# A nanobody against an archaeal PIN domain protein

A tyrosine on one of the target's helices sat at the centre of this site, touched by all three CDR loops of the starting nanobody. The target was a PIN domain-containing protein from Archaea.

Target sequence: MIEFVLDSYAIIEFLKGNKKFEKYFDEGKSVTTKLQMAEVYFNVLRDFGELMAEYDYDSLIGFEHPLSDETIKGAMRKRLELKQKGKDISYADAIGYQLSLDLKAKFITGDNEFRDLENVIFIK

Starting nanobody: EVQLVESGGGLVQPGGSLRLSCAASGYTFKHYSYGWYRQAPGKGREFVAAISRRGITLYADSVKGRFTISRDNSKNTVYLQMNSLRAEDTAVYYCAANLFLLGGPLYWGQGTQVTVSS

Co-folded model of the target and the binder:
Amino acid sequence: MIEFVLDSYAIIEFLKGNKKFEKYFDEGKSVTTKLQMAEVYFNVLRDFGELMAEYDYDSLIGFEHPLSDETIKGAMRKRLELKQKGKDISYADAIGYQLSLDLKAKFITGDNEFRDLENVIFIK
Amino acid sequence: EVQLVESGGGLVQPGGSLRLSCAASGYTFKHYSYGWYRQAPGKGREFVAAISRRGITLYADSVKGRFTISRDNSKNTVYLQMNSLRAEDTAVYYCAANLFLLGGPLYWGQGTQVTVSS
């Protein structure tokens, strides 16, 4: 049963040693998307080099959930809706959030833009 | 929860070889990456080698070419083959499990002593 969808912030914080996020890193319960994985890979590549980025990306593969066309389109509609309400969220966060809604799982995020939205566990 | 038990340490002459083993239990072995760390007397614990869940390996410069890390998922065991041992390799060697190398180990073994001396 998938319980959590992880945003890039949650992954990066845990990857850098923030134990607050440890309970959300269970392959049986938690997923992320290729978009979050891309952001994490870039962050590690930039700050720690290619070998470390490859090594820790290898661990992320176990958390990947595939993206359907329907999730992507729904995410973009949700992003537009939120933008009309004054919230400015990234494409990757919109897709992660929409995936959480589609799976009936909680979106784990440190972004204040999501703090008052349904289906969110905010952790900073 | 993962329990890690090291074995294979001992006394060896310079130039000799040892093979350390780390048996993992209490959790799914294949979901973690593993590493070896060592601590010499009066020094901090230092990284030696790591192996990712899919087999990517990393080594400290001081052991590159002499040490080889490997894993056997069927036996839930991680190995460290140590060749061409030197006096400076004398330390307690610890097995560790982590999900991400950058975040550091989540679980540690109790350690096994390696002594390289004439």
């Amino acid at each position: 049963m998938i319980e959590f969808v992880l945003d890039s912030y949650a992954i990066i914080e845990f990857l850098k040693g923030n134990k607050k996020f440890e309970k959300y890193f269970d392959e049986g319960k938690s997923v992320t998307t290729k978009l979050q994985m891309a952001e994490v890979y870039f962050n590690v590549l930039r700050d720690f080099g290619e070998l470390m980025a490859e090594y820790d990306y290898d661990s992320l593969i176990g958390f990947e959930h595939p993206l359907s066309d329907e999730t992507i389109k729904g995410a973009m509609r949700k992003r537009l809706e939120l933008k009309q309400k004054g919230k400015d969220i990234s494409y990757a966060d919109a897709i992660g959030y929409q995936l959480s809604l589609d799976l009936k799982a909680k979106f784990i995020t440190g972004d204040n833009e999501f703090r008052d939205l349904e289906n969110v566990i905010f952790i900073k | 929860e993962v329990q890690l038990v090291e074995s294979g340490g001992g006394l060896v002459q310079p130039g000799g070889s040892l093979r350390l083993s780390c048996a993992a239990s209490g959790y799914t072995f294949k979901h973690y990456s593993y590493g070896w760390y060592r601590q010499a007397p009066g020094k901090g614990r230092e990284f030696v080698a790591a192996i990712s869940r899919r087999g990517i390996t990393l080594y400290a410069d001081s052991v590159k070419g002499r040490f080889t890390i490997s894993r056997d998922n069927s036996k839930n065991t991680v190995y460290l083959q140590m060749n061409s041992l030197r006096a400076e390799d004398t330390a307690v060697y610890y097995c560790a499990a982590n999900l991400f190398l950058l975040g550091g180990p989540l679980y540690w073994g109790q350690g096994t002593q390696v002594t390289v001396s004439s």

Residues are numbered sequentially along each chain, not by an antibody scheme. All structures and effects on binding were computed, not measured.

The central tyrosine was Y55. The binder's CDR2 lay against it and the nearby target residue D58, while CDR1 reached the target's acidic loop residue E27. CDR3 covered a hydrophobic patch that included target F14, L15, F25 and M52. Each variant was made from, and compared with, the best design so far, initially the starting nanobody. Replacements always refer to the binder.

## The loops around Y55 and the hydrophobic patch

S52E + F100Y was a far poorer predicted binder, and could not be placed reliably on the target. In CDR2, S52 had hydrogen-bonded to target Y55 and D58, while F100 in CDR3 had nestled among target F14, L15, F25 and L60. A glutamate could repel D58, and a tyrosine hydroxyl could be costly to bury, but the effects were not separated.

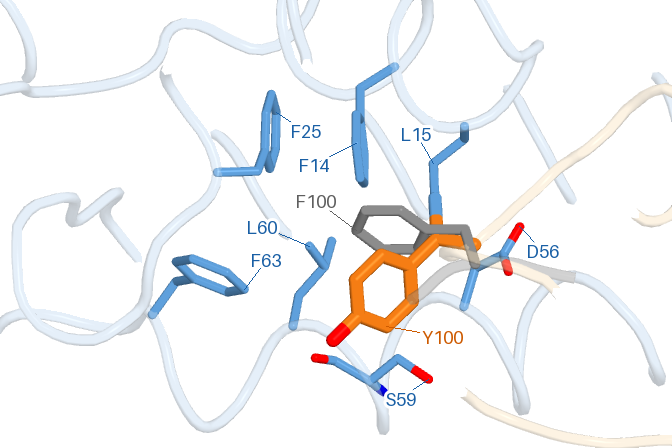
F100Y near target F14, L15, F25 and L60, with the old side chain in gray, the new one in orange and target residues in blue. Each close-up shows one of several predicted models, with close polar atoms joined by dashes; the discussion ignores those that don't recur across predictions.

I56L ranked about the same. This CDR2 position still rested against target E54 and Y55 but no longer touched D58. Either hydrophobic isomer seemed adequate here.

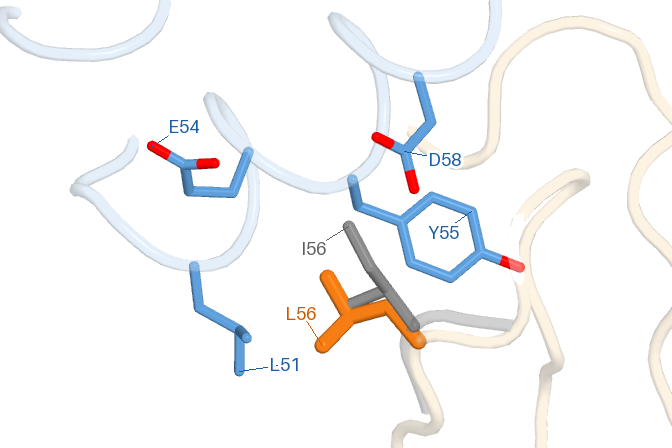
I56L beside target E54, Y55 and D58.

Y34D + L99V was predicted to bind more weakly. Binder position 34 only grazed target Y55 with either side chain. In CDR3, valine kept the leucine's contact with target F14 and its backbone hydrogen bond to S59, but fell short of F25. Binder I56 also lost touch with target E54. Reduced hydrophobic coverage may have mattered, as may the loss of the aromatic ring at 34.

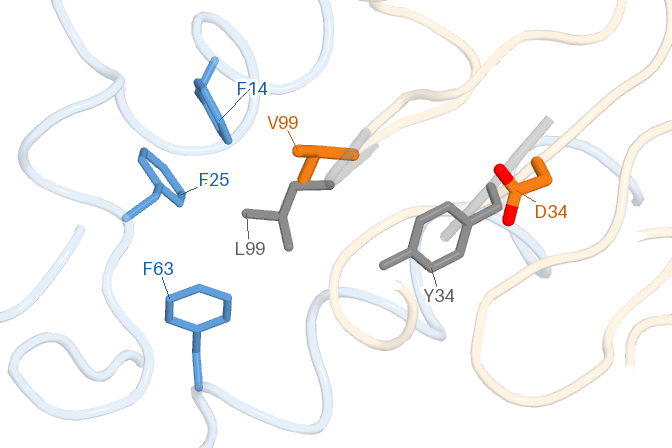
L99V + Y34D, with target F14, F25 and F63.

## The acidic loop and the CDR2 contact with D58

H31R + R54S ranked higher and became the best design so far. In CDR1, arginine lay against target E27 as histidine had, bringing a positive charge that suits an acidic loop. In CDR2, serine gave up the arginine's contact with target I61, but kept the backbone hydrogen bond to D58 and added another through its hydroxyl. The backbone of binder R53 also bonded to D58. These bonds may have helped, although neither replacement was tried alone.

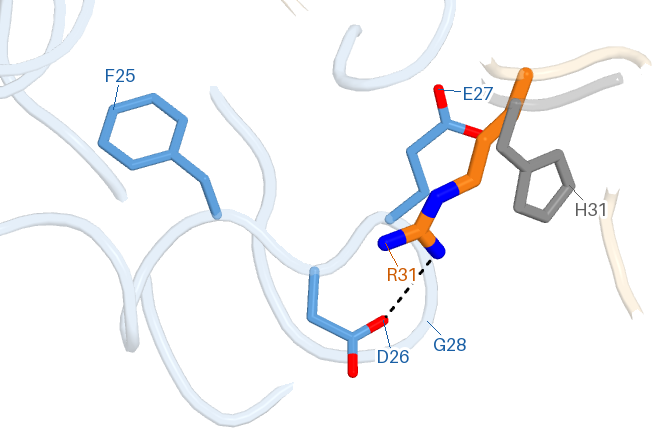
H31R beside target F25, D26, E27 and G28.

S52F was predicted to bind far more weakly, and its position on the target was uncertain. The serine had fitted against target Y55 while hydrogen-bonding to D58. Phenylalanine has no hydroxyl to make that bond and was probably too bulky for the space.

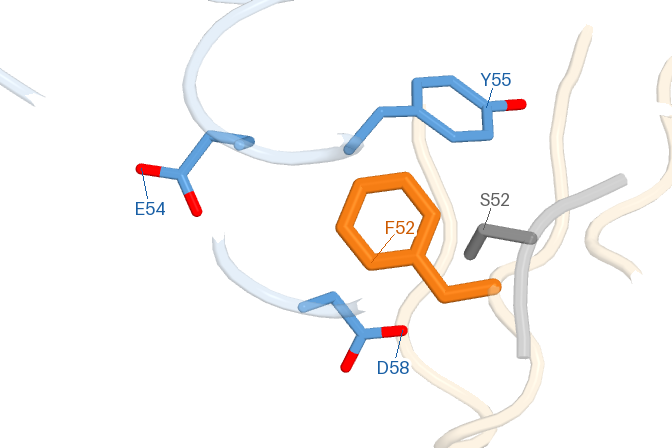
S52F near target E54, Y55 and D58.

## The aromatic cluster and the face of Y55

Y34W + F100K ranked far lower, with no dependable model of the complex. Binder Y34 had been peripheral to the interface, whereas F100 had been surrounded by the target's aromatic and aliphatic side chains. Placing a charged lysine among them was the likelier problem, though tryptophan could also have disturbed the nanobody.

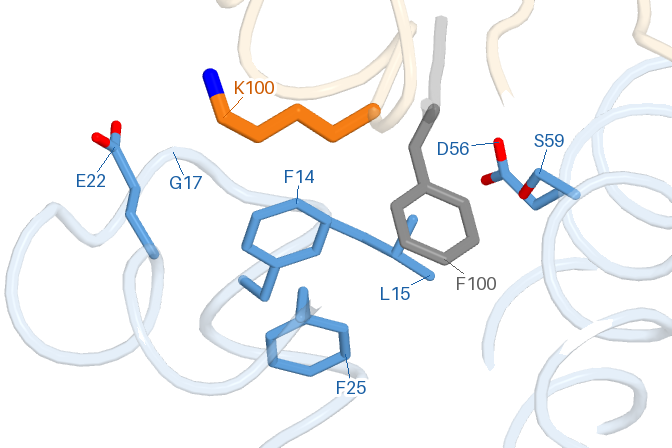
F100K near target F14, L15, F25, D56 and S59.

A50L + S52F was a far poorer predicted binder. Leucine lost the contact that the small CDR2 alanine had made with target Y55. Phenylalanine touched Y55 but lacked the serine's hydrogen bonds, and binder S33, I51 and R53 lost interactions too. A new hydrogen bond from binder Y107 to target E22 did not compensate. The added bulk probably displaced CDR2.

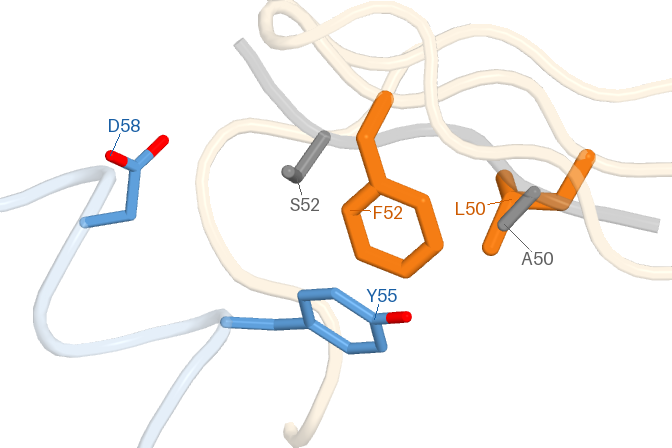
S52F + A50L beside target Y55 and D58.

## CDR3 and its surroundings at M52 and D56

R31H + L101P was predicted to bind far more weakly, and no binding arrangement could be trusted. Binder R31 had touched target E27. L101 in CDR3 had leaned on target M52 and Y55, with its backbone hydrogen-bonded to D56. Histidine at 31 had been tolerated in the starting design, so suspicion fell on proline, which lacks a backbone NH and restricts the shape of a loop.

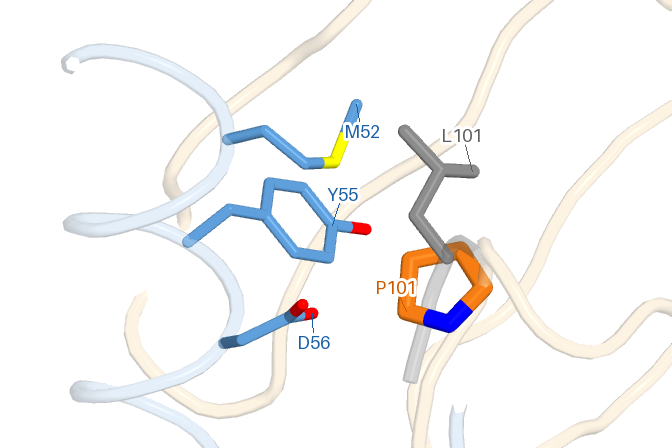
L101P near target M52, Y55 and D56.

L102F ranked far lower. The CDR3 leucine had fitted among target L15, V44, F48 and M52. Phenylalanine lost both the V44 contact and the backbone hydrogen bond to target D56, and the backbone bonds from binder I51 and S52 to Y55 disappeared as well. The ring apparently could not sit as deeply, shifting the wider interface.

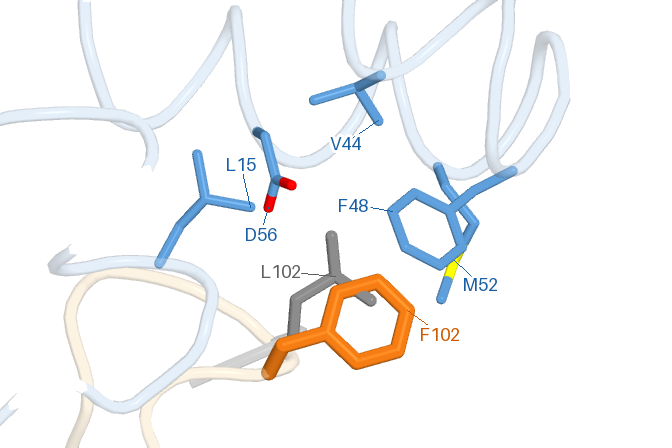
L102F among target L15, V44, F48, M52 and D56.

L58A left predicted binding essentially unchanged. The CDR2 leucine had touched target L51 and Y55, while alanine only brushed L51. Those contacts seemed to contribute little in this design, and leucine was retained.

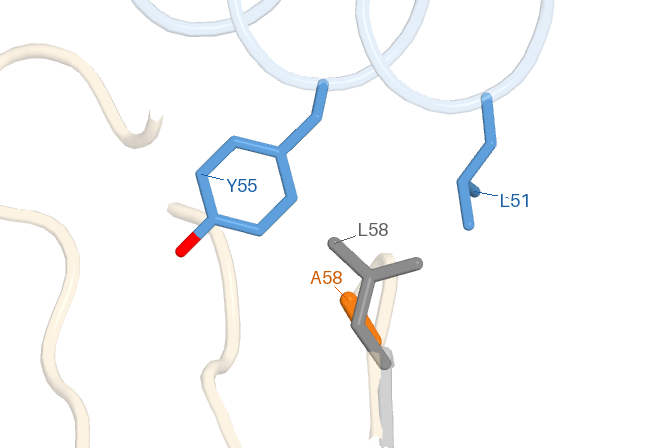
L58A beside target L51 and Y55.

L101F was a better predicted binder and was carried forward. Phenylalanine preserved the contacts with target M52 and Y55 and the backbone bond to D56, and its broad ring plausibly matched the methionine and tyrosine better. Elsewhere, binder R31 formed a salt bridge with target E27, binder L58 reached target M52, and F100 reached target F63. Binder G103 lost its backbone hydrogen bond to target L15.

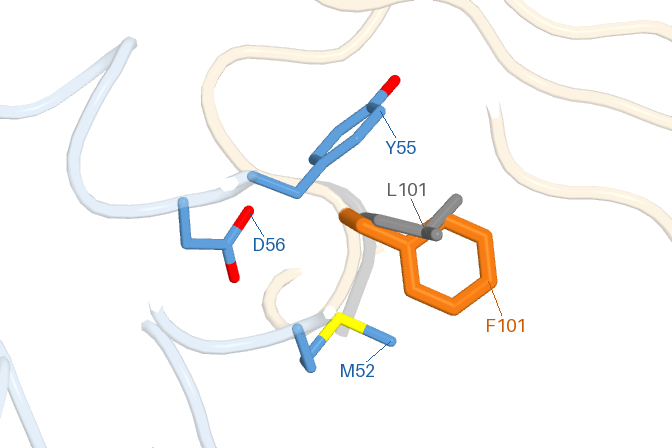
L101F against target M52, Y55 and D56.

## The CDR2 backbone and the edges of the site

I51F + S52L was predicted to bind far more weakly. The backbone hydrogen bonds from both CDR2 positions to target Y55 vanished. Leucine still touched Y55 and D58 but could not replace the serine's hydroxyl. Binder R31 also lost its salt bridges to target D26 and E27. New contacts appeared elsewhere, including binder F47 with target L51, suggesting that the nanobody had shifted.

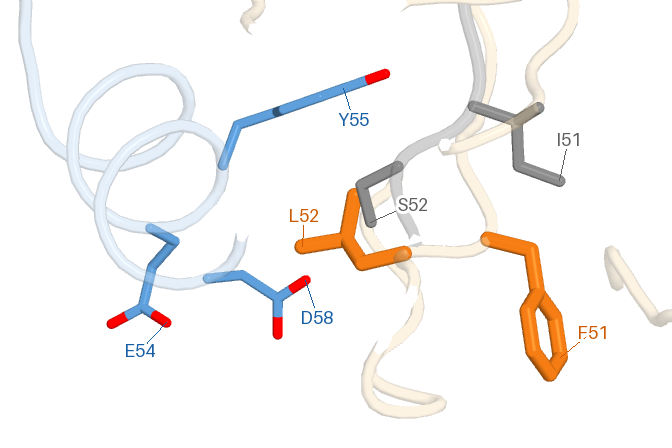
S52L + I51F near target E54, Y55 and D58.

T28N ranked level with the best design so far and was not kept. Neither polar side chain at this CDR1 position made a lasting contact with the target, which probably explained the indifference.

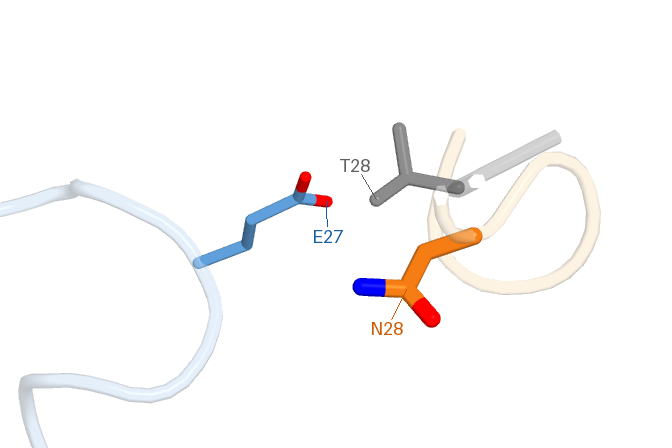
T28N with target E27.

G103A was predicted to bind more tightly and became the best design so far. The CDR3 glycine had only skimmed target F14 and L15, whereas the alanine's methyl group settled against F14. Binder L99 lost its own F14 contact, and R31 lost its salt bridge to target D26. The methyl may have filled a small hydrophobic gap or steadied the loop.

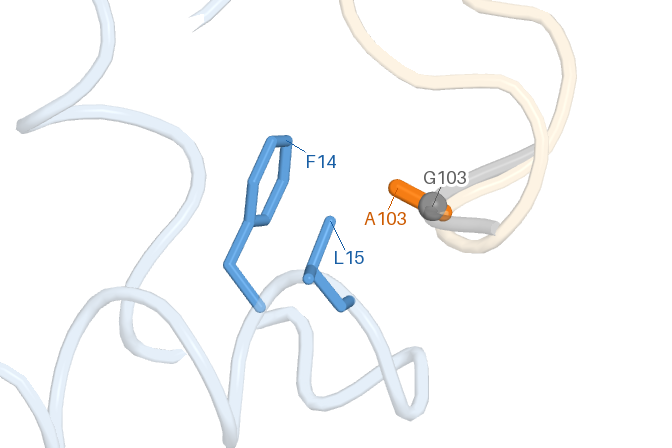
G103A beside target F14 and L15.

## Side chains flanking Y55

S52G + F101N was a far poorer predicted binder. Glycine kept the backbone bond to target Y55 but lost the serine's bond to D58, and binder R53 also let go of D58. Asparagine retained the phenylalanine's contacts with target M52, Y55 and D56, though a polar amide is a poor match for methionine and an aromatic ring. Either replacement could have been responsible.

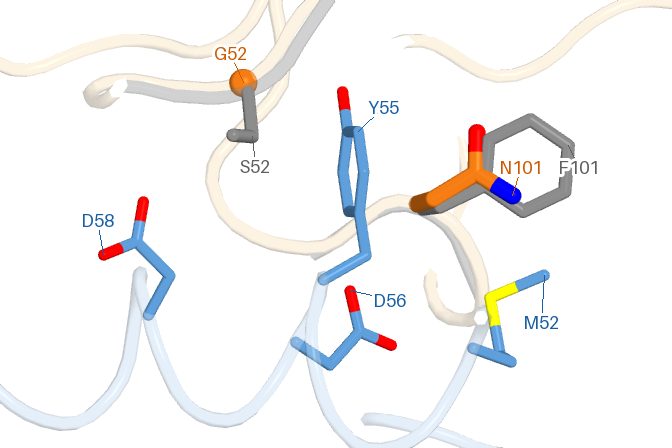
F101N + S52G near target M52, Y55, D56 and D58.

F101L + L106I ranked lower. Leucine at 101 touched the same target residues as phenylalanine, but binder L58 lost target M52. Further along CDR3, isoleucine lost the contact that L106 had made with target E22. The outcome agreed with the earlier preference for phenylalanine at 101, although position 106 may have contributed.

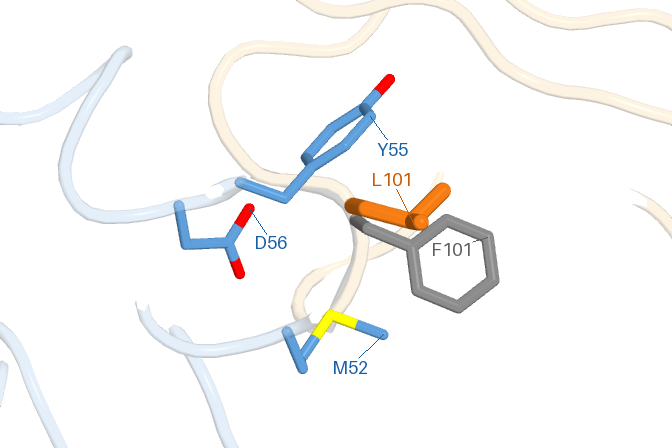
F101L beside target M52, Y55 and D56.

S33P was predicted to bind more weakly. Proline in CDR1 still touched target Y55, but the backbone hydrogen bonds from binder S52 to Y55 and from L102 to target D56 were lost. Contact with target F63 passed from binder F100 to L99. The rigid ring may have nudged the neighbouring loops out of place.

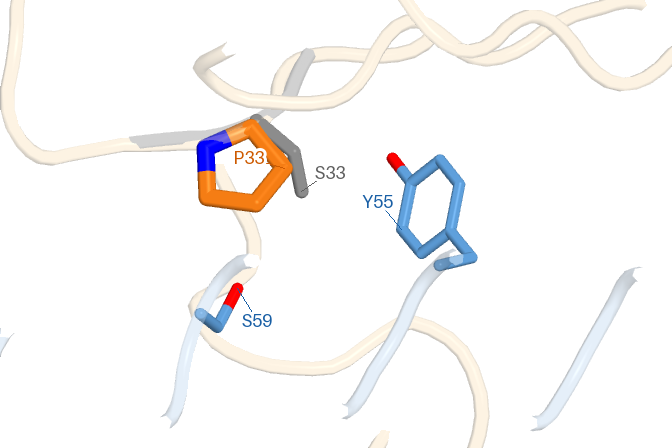
S33P near target Y55 and S59.

A50M ranked far lower. Methionine touched target Y55 as alanine had, but binder R31 and R53 both lost their salt bridges to target E27. A new hydrogen bond from binder Y32 to target D26 did not make up for this. The longer side chain probably tilted the nanobody, consistent with the earlier variant containing A50L.

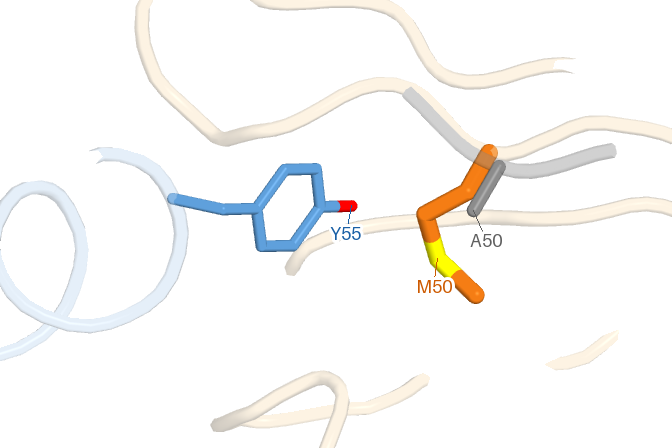
A50M against target Y55.

## The resulting interface

The best design overall carried H31R + R54S + L101F + G103A. It was a far better predicted binder than the starting nanobody, and its interface was modelled with confidence.

Final nanobody: EVQLVESGGGLVQPGGSLRLSCAASGYTFKRYSYGWYRQAPGKGREFVAAISRSGITLYADSVKGRFTISRDNSKNTVYLQMNSLRAEDTAVYYCAANLFFLAGPLYWGQGTQVTVSS

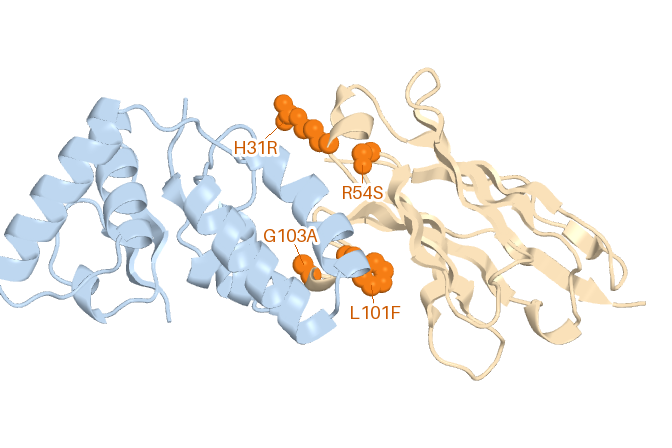
The whole final complex, with the target in pale blue, the binder in pale orange and side chains that differ from the start as orange spheres.

## What the target wants from a binder

Around target Y55, the predictions favored small binder residues: serine at 33, alanine at 50 and serine at 52, whose hydroxyl reached target D58. Every variant that replaced S52 ranked far lower. At the acidic residues, the favored design placed binder R31 and R53 against target E27, and S54 against D58, although R31 and S54 were introduced together.

On the hydrophobic patch, the predictions favored a closely fitted CDR3: F100 among the target's aromatic residues, F101 against target M52 and Y55, L102 reaching target V44, and A103 beside target F14. The backbone at binder 101 and 102 also hydrogen-bonded to target D56. Binder positions 28, 56 and 58 tolerated the replacements tried.

The predictions argued against extra bulk at binder 50, 52 and 102, and against proline at 33. Less certainly, because they came only in paired replacements, polar or charged groups at 100 and proline or asparagine at 101 were also disfavored.